The target is a DUF1476 family protein from Rhodobacterales, and the binder is an antibody Fv.

Target sequence: MTTFDDREAAFENKFAHDETMKFAATARACKRVALWVARCLGMGREDAENYAQNLMMDDIHEAGHSDFMARLRQDLRGRIPDADLHRKMDEELATAMDEIQSDPSLNPA

Starting binder: VH: EVQLVESGGGLVKPGGSLKLSCAASGFTFSDYIMSWVRQSPEKRLEWVAEVNPDGSKKYYPDTLTGRFTISRDNAKNTLYLEMTSLRSEDTAMYYCASFLPWLDYWGQGTLVTVSA VL: DIVMTQSPSSLAVSVGEKVTMSCRSSQSLYESDINENLLAWFQQKPGQSPKMLIYWASNRASGVPDRFTGSGSGTDFTLTISSVQAEDLAVYYCKQDYDGQTFGGGTKLEIK

The predicted pose of the binder on its target:
Amino acid sequence: MTTFDDREAAFENKFAHDETMKFAATARACKRVALWVARCLGMGREDAENYAQNLMMDDIHEAGHSDFMARLRQDLRGRIPDADLHRKMDEELATAMDEIQSDPSLNPA
Amino acid sequence: EVQLVESGGGLVKPGGSLKLSCAASGFTFSDYIMSWVRQSPEKRLEWVAEVNPDGSKKYYPDTLTGRFTISRDNAKNTLYLEMTSLRSEDTAMYYCASFLPWLDYWGQGTLVTVSA
Amino acid sequence: DIVMTQSPSSLAVSVGEKVTMSCRSSQSLYESDINENLLAWFQQKPGQSPKMLIYWASNRASGVPDRFTGSGSGTDFTLTISSVQAEDLAVYYCKQDYDGQTFGGGTKLEIK
Repeated sequence: MTTFDDREAAFENKFAHDETMKFAATARACKRVALWVARCLGMGREDAENYAQNLMMDDIHEAGHSDFMARLRQDLRGRIPDADLHRKMDEELATAMDEIQSDPSLNPA
Repeated sequence: EVQLVESGGGLVKPGGSLKLSCAASGFTFSDYIMSWVRQSPEKRLEWVAEVNPDGSKKYYPDTLTGRFTISRDNAKNTLYLEMTSLRSEDTAMYYCASFLPWLDYWGQGTLVTVSA
Repeated sequence: DIVMTQSPSSLAVSVGEKVTMSCRSSQSLYESDINENLLAWFQQKPGQSPKMLIYWASNRASGVPDRFTGSGSGTDFTLTISSVQAEDLAVYYCKQDYDGQTFGGGTKLEIK
């Protein structure tokens, strides 16, 4: 039987674990969406990787998804509807969460 | 309205050379990857060459390396294909094209016939 | 080199019938970094240039009627026309963009 202190610690550990998984899933999804956008613009694999790495090295994703998404929309210049871009982000977030939950090696240490 | 208009096709003897042109309008040409695709009399489609937006990177299938050169002049909105050492199997309709995943632009083609 | 094989080479159907045609690649076209299969379908009507119908295996290009559906993944892909119309008389090509570009040999669709 857990005490109040044990229950509080368990809640805090679950909360910290959930936030760590959300952060990892977000980073994974953002990179894949950036690669997806680069490929939509006709970039090959090498150029797409460089594009995505440059976006991920900026603090855009650290400042929130809205800045990251705005940068992608700017680069797309209206060639893809915003709804399709957001749909891809939602799909990649869901996929990243499933992958991280299924493969502990993908979690940050 | 997007238009791609090829020219420069014609009859040429084996071993000869030919330079095709493609005039582009209705879009910002310098932002797009451009390609040449040919279609044989048997209706087989074959990608022939591709050039990136600024013209600095050019790609060819291994089977055509050394004989064909793609280039572009962004100031004139024109794509080129220089063909040398032509053979009868190069007889085809040559299309100027641009491909993005969701979008394709094609010209009407220019016929190249290689015959003695 | 990625080889693209289409079947059947030709078929004939009546207006209103369902048509299914196959495209198979010699290696997987799945690009895991973006979770997309890099396969497109093109339609070429008599006397016309090709026109894209489907991109990345299952997405309709702009203006393509709902009766055209792309499906499949990895090495096996299918184009389905749910209710063929007279204007669908064409040759249909698949193209891979995973490594270079390679077209299949085409499937000729005739209308009885």

The site is largely helical and rich in arginine. A hydrophobic patch formed by Leu35, Trp36, Cys40, Leu41 and Ile80 is accompanied by Arg32, Arg39, Arg45, Arg77, Arg79 and Lys88, with acidic groups at Glu46, Asp47 and Glu92. Target residues have no prefix, while binder residues carry H: or L: for the heavy or light chain, each numbered sequentially. All structures and outcomes here are a model's predictions, plausible but untested by experiment.

What happens on swapping H:Lys57 to Arg and L:Glu31 to Asp? The lysine, in CDR-H2, forms a salt bridge with Asp47, and the glutamate, in CDR-L1, pairs with Arg39 and Arg45.

Result: The candidate is superior to the start by the score and becomes the current lead. H:Arg57 still pairs with Asp47, which H:Tyr59 now hydrogen-bonds, while L:Asp31 pairs only with Arg39. L:Glu36 loses its contacts with Trp36 and Lys88. Both swaps preserve charge, so geometry probably matters, but neither can be credited alone.

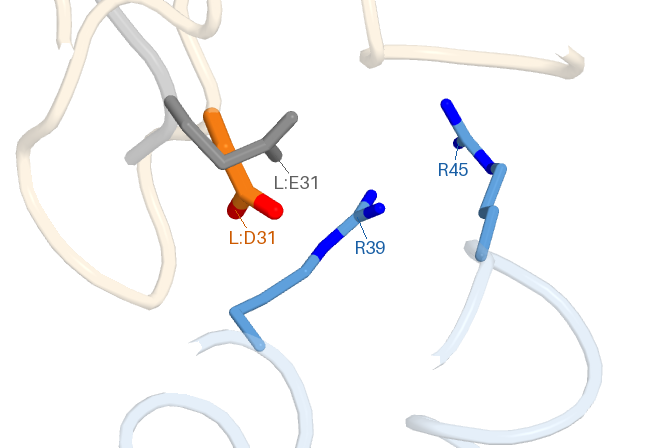
L:Glu31 to Asp beside Arg39 and Arg45, with the old side chain gray, the new one orange and target residues blue. In every panel, a dashed line is a polar contact in that particular model; only those that persist from model to model count as bonds in the text.

How does swapping H:Trp102 to Tyr and L:Leu38 to Tyr fare? The CDR-H3 tryptophan rests against Cys40 and Ile80, and the CDR-L1 leucine against Arg39.

Result: By the score, this is inferior to the current lead. H:Tyr102 keeps Ile80 and hydrogen-bonds to the Arg79 backbone, but leaves Cys40. L:Tyr38 still meets Arg39, whose salt bridge to L:Asp31 disappears. Either loss could contribute.

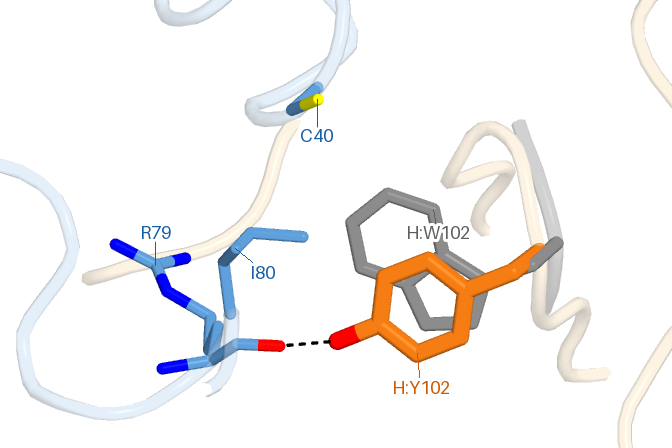
H:Trp102 to Tyr, with Cys40, Arg79 and Ile80.

What about H:Ile33 to Pro, at a CDR-H1 position touching Gly42 and Met43?

Result: Superior by the score, this becomes the current lead. Proline touches only Gly42, but L:Asp31 gains a salt bridge to Arg45, L:Ser32 a backbone hydrogen bond with Arg32, and H:Arg57 contact with Glu46. Some contacts with Arg79 and Asp47 go. The compact, rigid ring may let the surrounding loops settle more favorably.

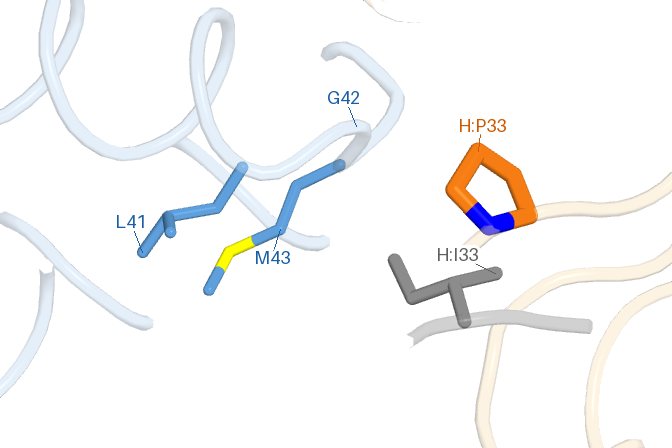
H:Ile33 to Pro, with Leu41, Gly42 and Met43.

In CDR-L3, L:Tyr98 makes a backbone hydrogen bond with Arg45. What follows from L:Tyr98 to Leu?

Result: The swap is inferior by the score and is dropped. Leucine finds no lasting contact, although L:Asp33 picks up a salt bridge with Arg45. Side-chain shape may influence whether the backbone bond can form.

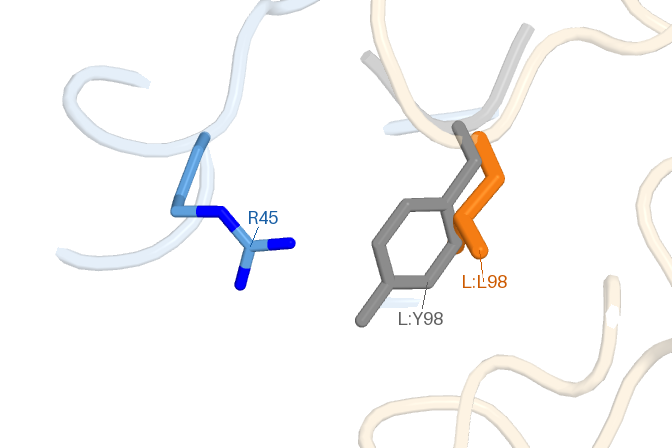
L:Tyr98 to Leu, with Arg45.

H:Trp102 now lies against Cys40, Arg79 and Ile80. In CDR-L1, L:Ile34 covers Leu35, Trp36 and Arg39 and has a backbone hydrogen bond with Lys88. What do H:Trp102 to Glu and L:Ile34 to Thr do together?

Result: The pair is far inferior by the score, and the binder cannot be placed reliably. Putting polar groups against the hydrophobic patch is the likely cost.

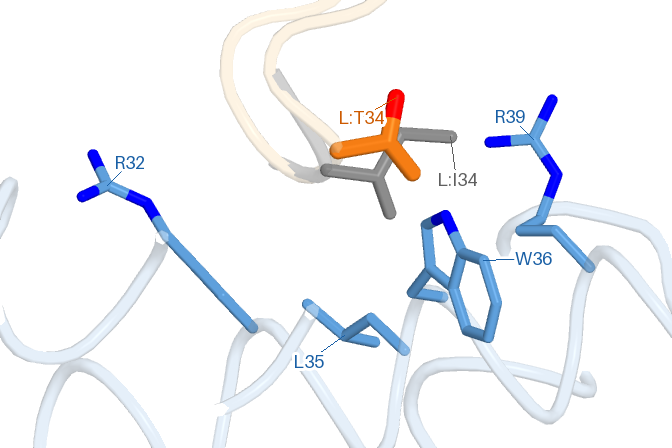
L:Ile34 to Thr, overlaid on the earlier pose with Arg32, Leu35, Trp36 and Arg39.

H:Pro101, in CDR-H3, sits against Arg39 and Cys40. How does H:Pro101 to Phe compare?

Result: It is far inferior to the current lead by the score. Phenylalanine keeps Cys40 but loses Arg39, suggesting that proline's small size or its restraint on the loop matters here.

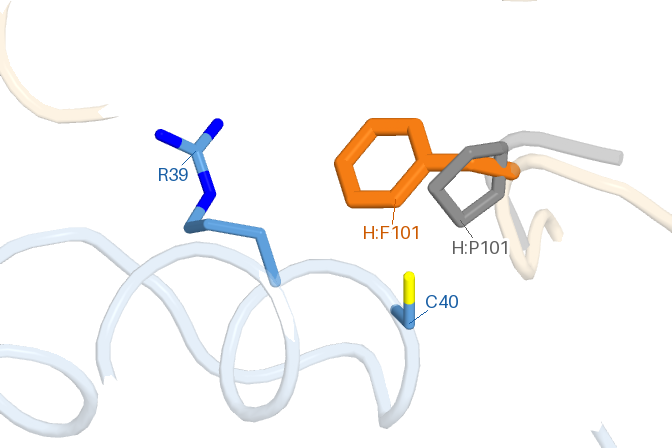
H:Pro101 to Phe, with Arg39 and Cys40.

What comes of L:Glu36 to Trp with L:Leu38 to Arg? The CDR-L1 glutamate leans on Trp36, hydrogen-bonds to it and pairs with Lys88, while the leucine just grazes Arg39 and Arg45.

Result: This candidate is far inferior by the score, with no dependable bound arrangement. Removing an acid and adding an arginine probably suits this positive surface poorly, and bulk may contribute.

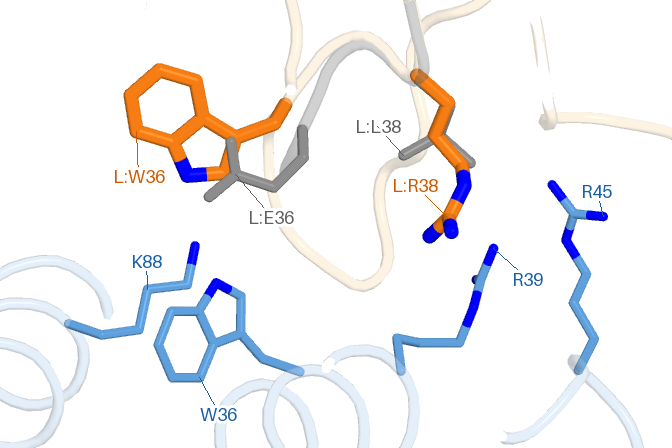
L:Leu38 to Arg and L:Glu36 to Trp, overlaid on the earlier pose with Trp36, Arg39, Arg45 and Lys88.

H:Arg57 forms salt bridges with Glu46 and Asp47, and L:Ser32 has its backbone bond with Arg32. What is the effect of H:Arg57 to Trp plus L:Ser32 to Lys?

Result: By the score the combination is far inferior, and its placement is uncertain. Tryptophan cannot supply the charge pairing, and lysine may be repelled by Arg32, though these effects cannot be separated.

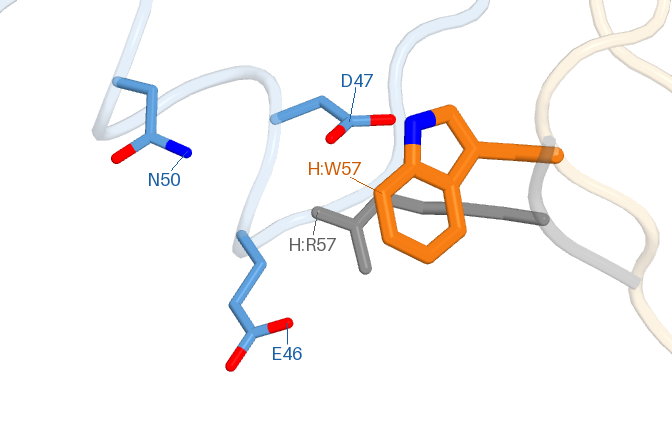
H:Arg57 to Trp, with Glu46, Asp47 and Asn50.

How about H:Tyr59 to Ser and L:Glu36 to Pro? The CDR-H2 tyrosine only brushes Asp47, while the glutamate engages Trp36 and Lys88.

Result: The candidate proves far inferior by the score. Neither new residue holds a steady contact, and despite new backbone bonds elsewhere, L:Asp31 loses its bridge to Arg45 and H:Trp102 its packing against Arg79. Proline may distort CDR-L1 as well as remove its charge.

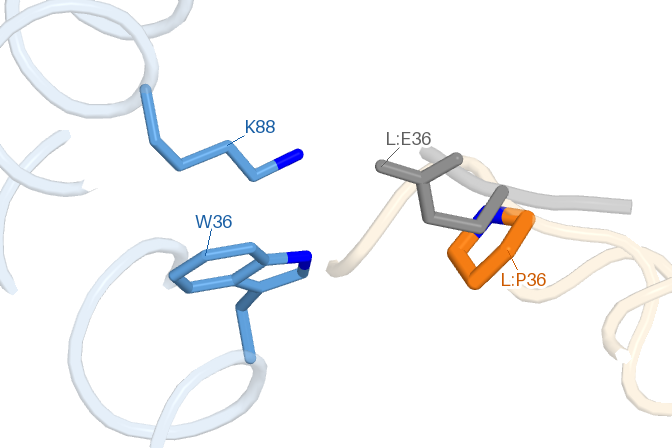
L:Glu36 to Pro, with Trp36 and Lys88.

L:Asn35 touches Arg32 and hydrogen-bonds to Glu92, next to L:Glu36 at Trp36 and Lys88. What happens with L:Asn35 to Tyr and L:Glu36 to Lys?

Result: Far inferior by the score, this candidate yields no trustworthy complex. A larger side chain at L:35 and a reversed charge facing Lys88 are both plausible causes.

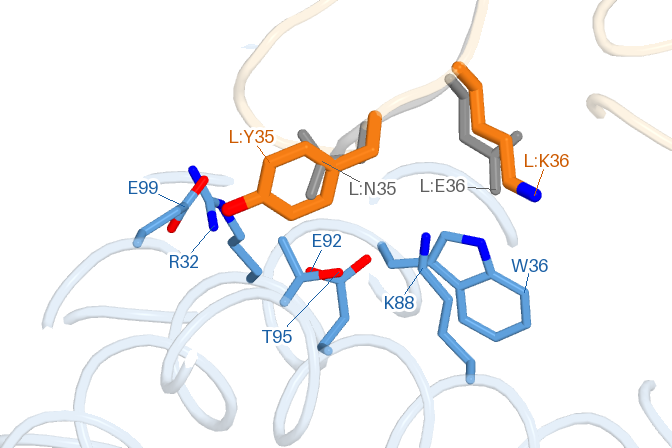
L:Asn35 to Tyr and L:Glu36 to Lys, overlaid on the earlier pose with Arg32, Trp36, Lys88 and Glu92.

And L:Asn35 to Trp alone, at that same spot by Arg32 and Glu92?

Result: The single swap is far inferior by the score. Tryptophan keeps Arg32 and the Glu92 hydrogen bond and reaches Thr95. However, L:Asp31 loses its bridge to Arg45, and H:Arg57 its packing against Glu46 and Asp47. The large ring may shift the whole binder.

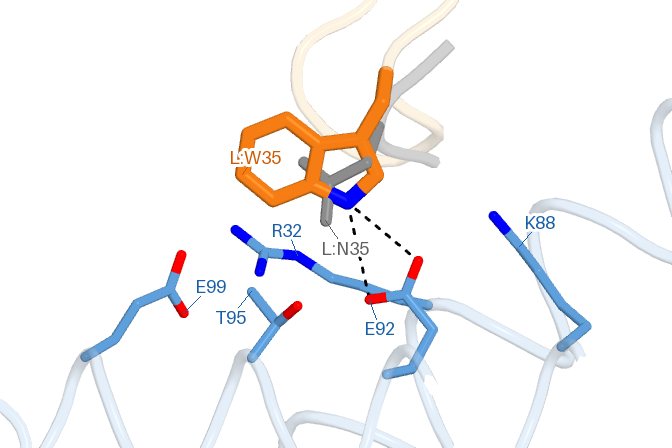
L:Asn35 to Trp, with Arg32, Glu92 and Thr95.

What do H:Tyr32 to Asp and H:Trp102 to Phe bring? The CDR-H1 tyrosine hardly reaches Arg79, and the tryptophan contacts Cys40, Arg79 and Ile80.

Result: This candidate is superior by the score, and both swaps enter the current lead. H:Asp32 forms a salt bridge with Arg79, while H:Phe102 keeps the tryptophan's partners with a smaller ring. The gain could come from charge pairing, hydrophobic fit or both.

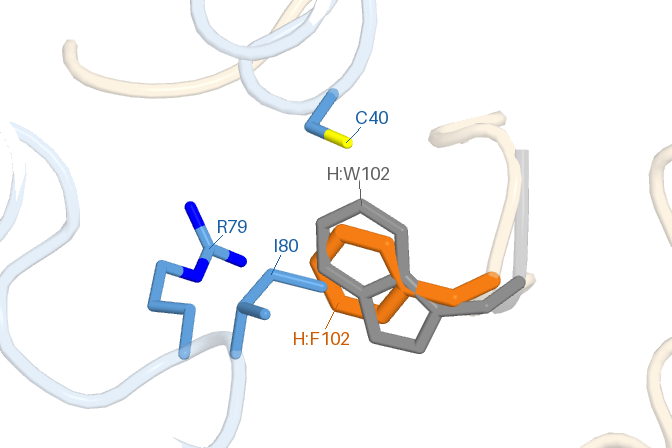
H:Trp102 to Phe, with Cys40, Arg79 and Ile80.

L:Asp31 pairs with Arg39 and Arg45, and L:Glu36 still meets Trp36 and Lys88. Where do L:Asp31 to Gln and L:Glu36 to Ala leave the design?

Result: They leave it far inferior by the score, without a reliable position on the target. Neutralizing both acids probably spoils the loop's match to the basic surface.

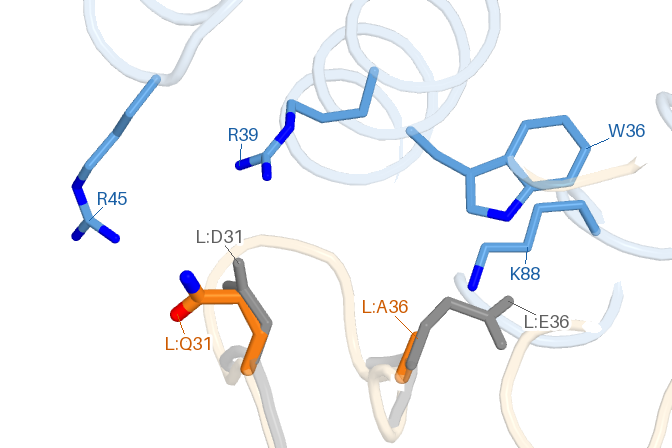
L:Asp31 to Gln and L:Glu36 to Ala, overlaid on the earlier pose with Trp36, Arg39, Arg45 and Lys88.

What of H:Arg57 to Lys with L:Tyr98 to Met? The arginine pairs with Glu46 and Asp47, and the tyrosine has its backbone bond with Arg45.

Result: The candidate is about level by the score, so the current lead stays. Lysine preserves the salt bridges and methionine the backbone bond. This suggests that either positive residue serves at H:57 and that L:98 need not be aromatic.

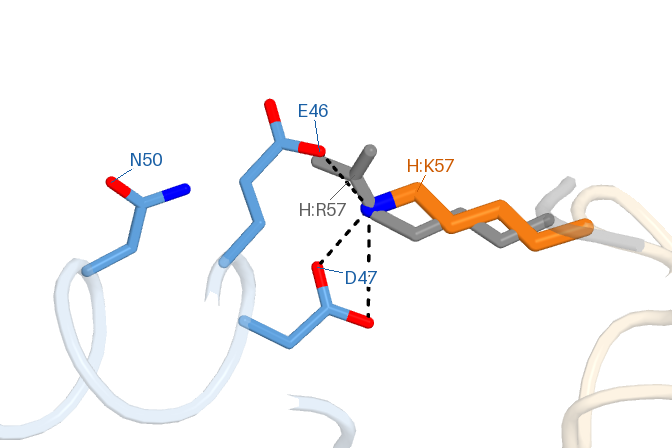
H:Arg57 to Lys, with Glu46, Asp47 and Asn50.

H:Asp32 pairs with Arg79, whereas L:Asp97 in CDR-L3 has no regular target partner. How do H:Asp32 to Phe and L:Asp97 to Glu fare?

Result: By the score there is little difference, and neither swap is kept. H:Phe32 makes no persistent contact, and L:Glu97 only skims Arg39. The Arg79 salt bridge therefore seems dispensable, unless the second swap offsets its loss.

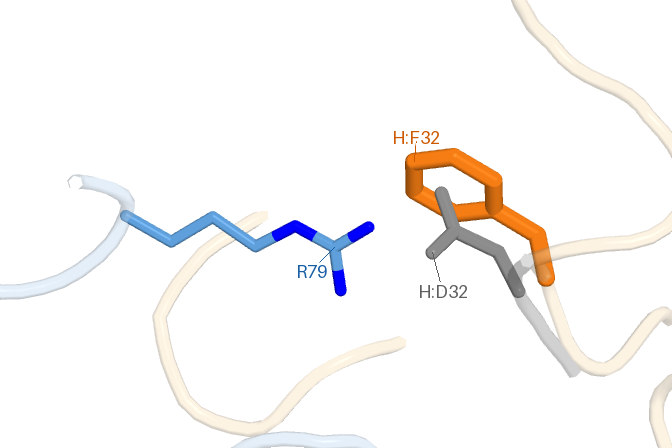
H:Asp32 to Phe, with Arg79.

The best design overall carries H:Tyr32 to Asp, H:Ile33 to Pro, H:Lys57 to Arg, H:Trp102 to Phe and L:Glu31 to Asp. It is far superior to the start by the score, and its interface is predicted with confidence.

Final binder: VH: EVQLVESGGGLVKPGGSLKLSCAASGFTFSDDPMSWVRQSPEKRLEWVAEVNPDGSRKYYPDTLTGRFTISRDNAKNTLYLEMTSLRSEDTAMYYCASFLPFLDYWGQGTLVTVSA VL: DIVMTQSPSSLAVSVGEKVTMSCRSSQSLYDSDINENLLAWFQQKPGQSPKMLIYWASNRASGVPDRFTGSGSGTDFTLTISSVQAEDLAVYYCKQDYDGQTFGGGTKLEIK

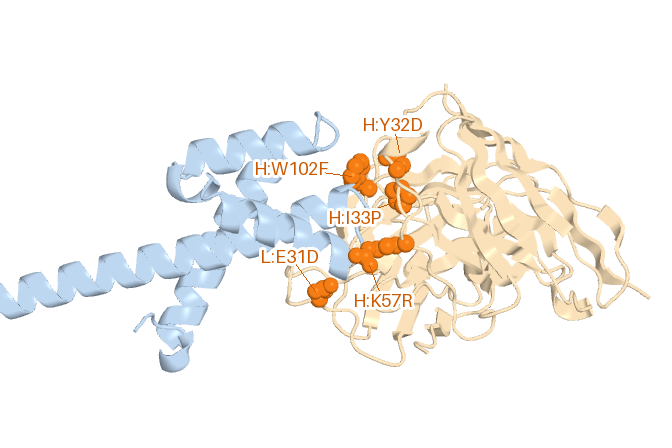
The final complex, with the target pale blue, the binder pale orange and side chains that differ from the start as orange spheres.

The predictions favor a binder that covers the hydrophobic patch with nonpolar side chains: L:Ile34 and L:Trp56 against Trp36, H:Pro101 against Cys40, H:Leu100 against Leu41, and an aromatic such as H:Phe102 against Cys40 and Ile80. Compact residues suit H:33, where proline meets Gly42, and L:35, where asparagine meets Glu92. Around this center, they favor complementary charge: acids at L:31 for Arg39 and Arg45 and at L:36 for Lys88, and arginine or lysine at H:57 for Glu46 and Asp47. H:Asp31 also pairs with Arg77, while the acid at H:32 looks optional. Tyrosine or methionine at L:98 maintains the backbone bond with Arg45.

Single swaps argue against phenylalanine at H:101, tryptophan at L:35 and leucine at L:98. Paired swaps, less conclusive about any one position, argue against polar replacements on the hydrophobic patch and against removing acids from CDR-L1 or adding positive charge to it.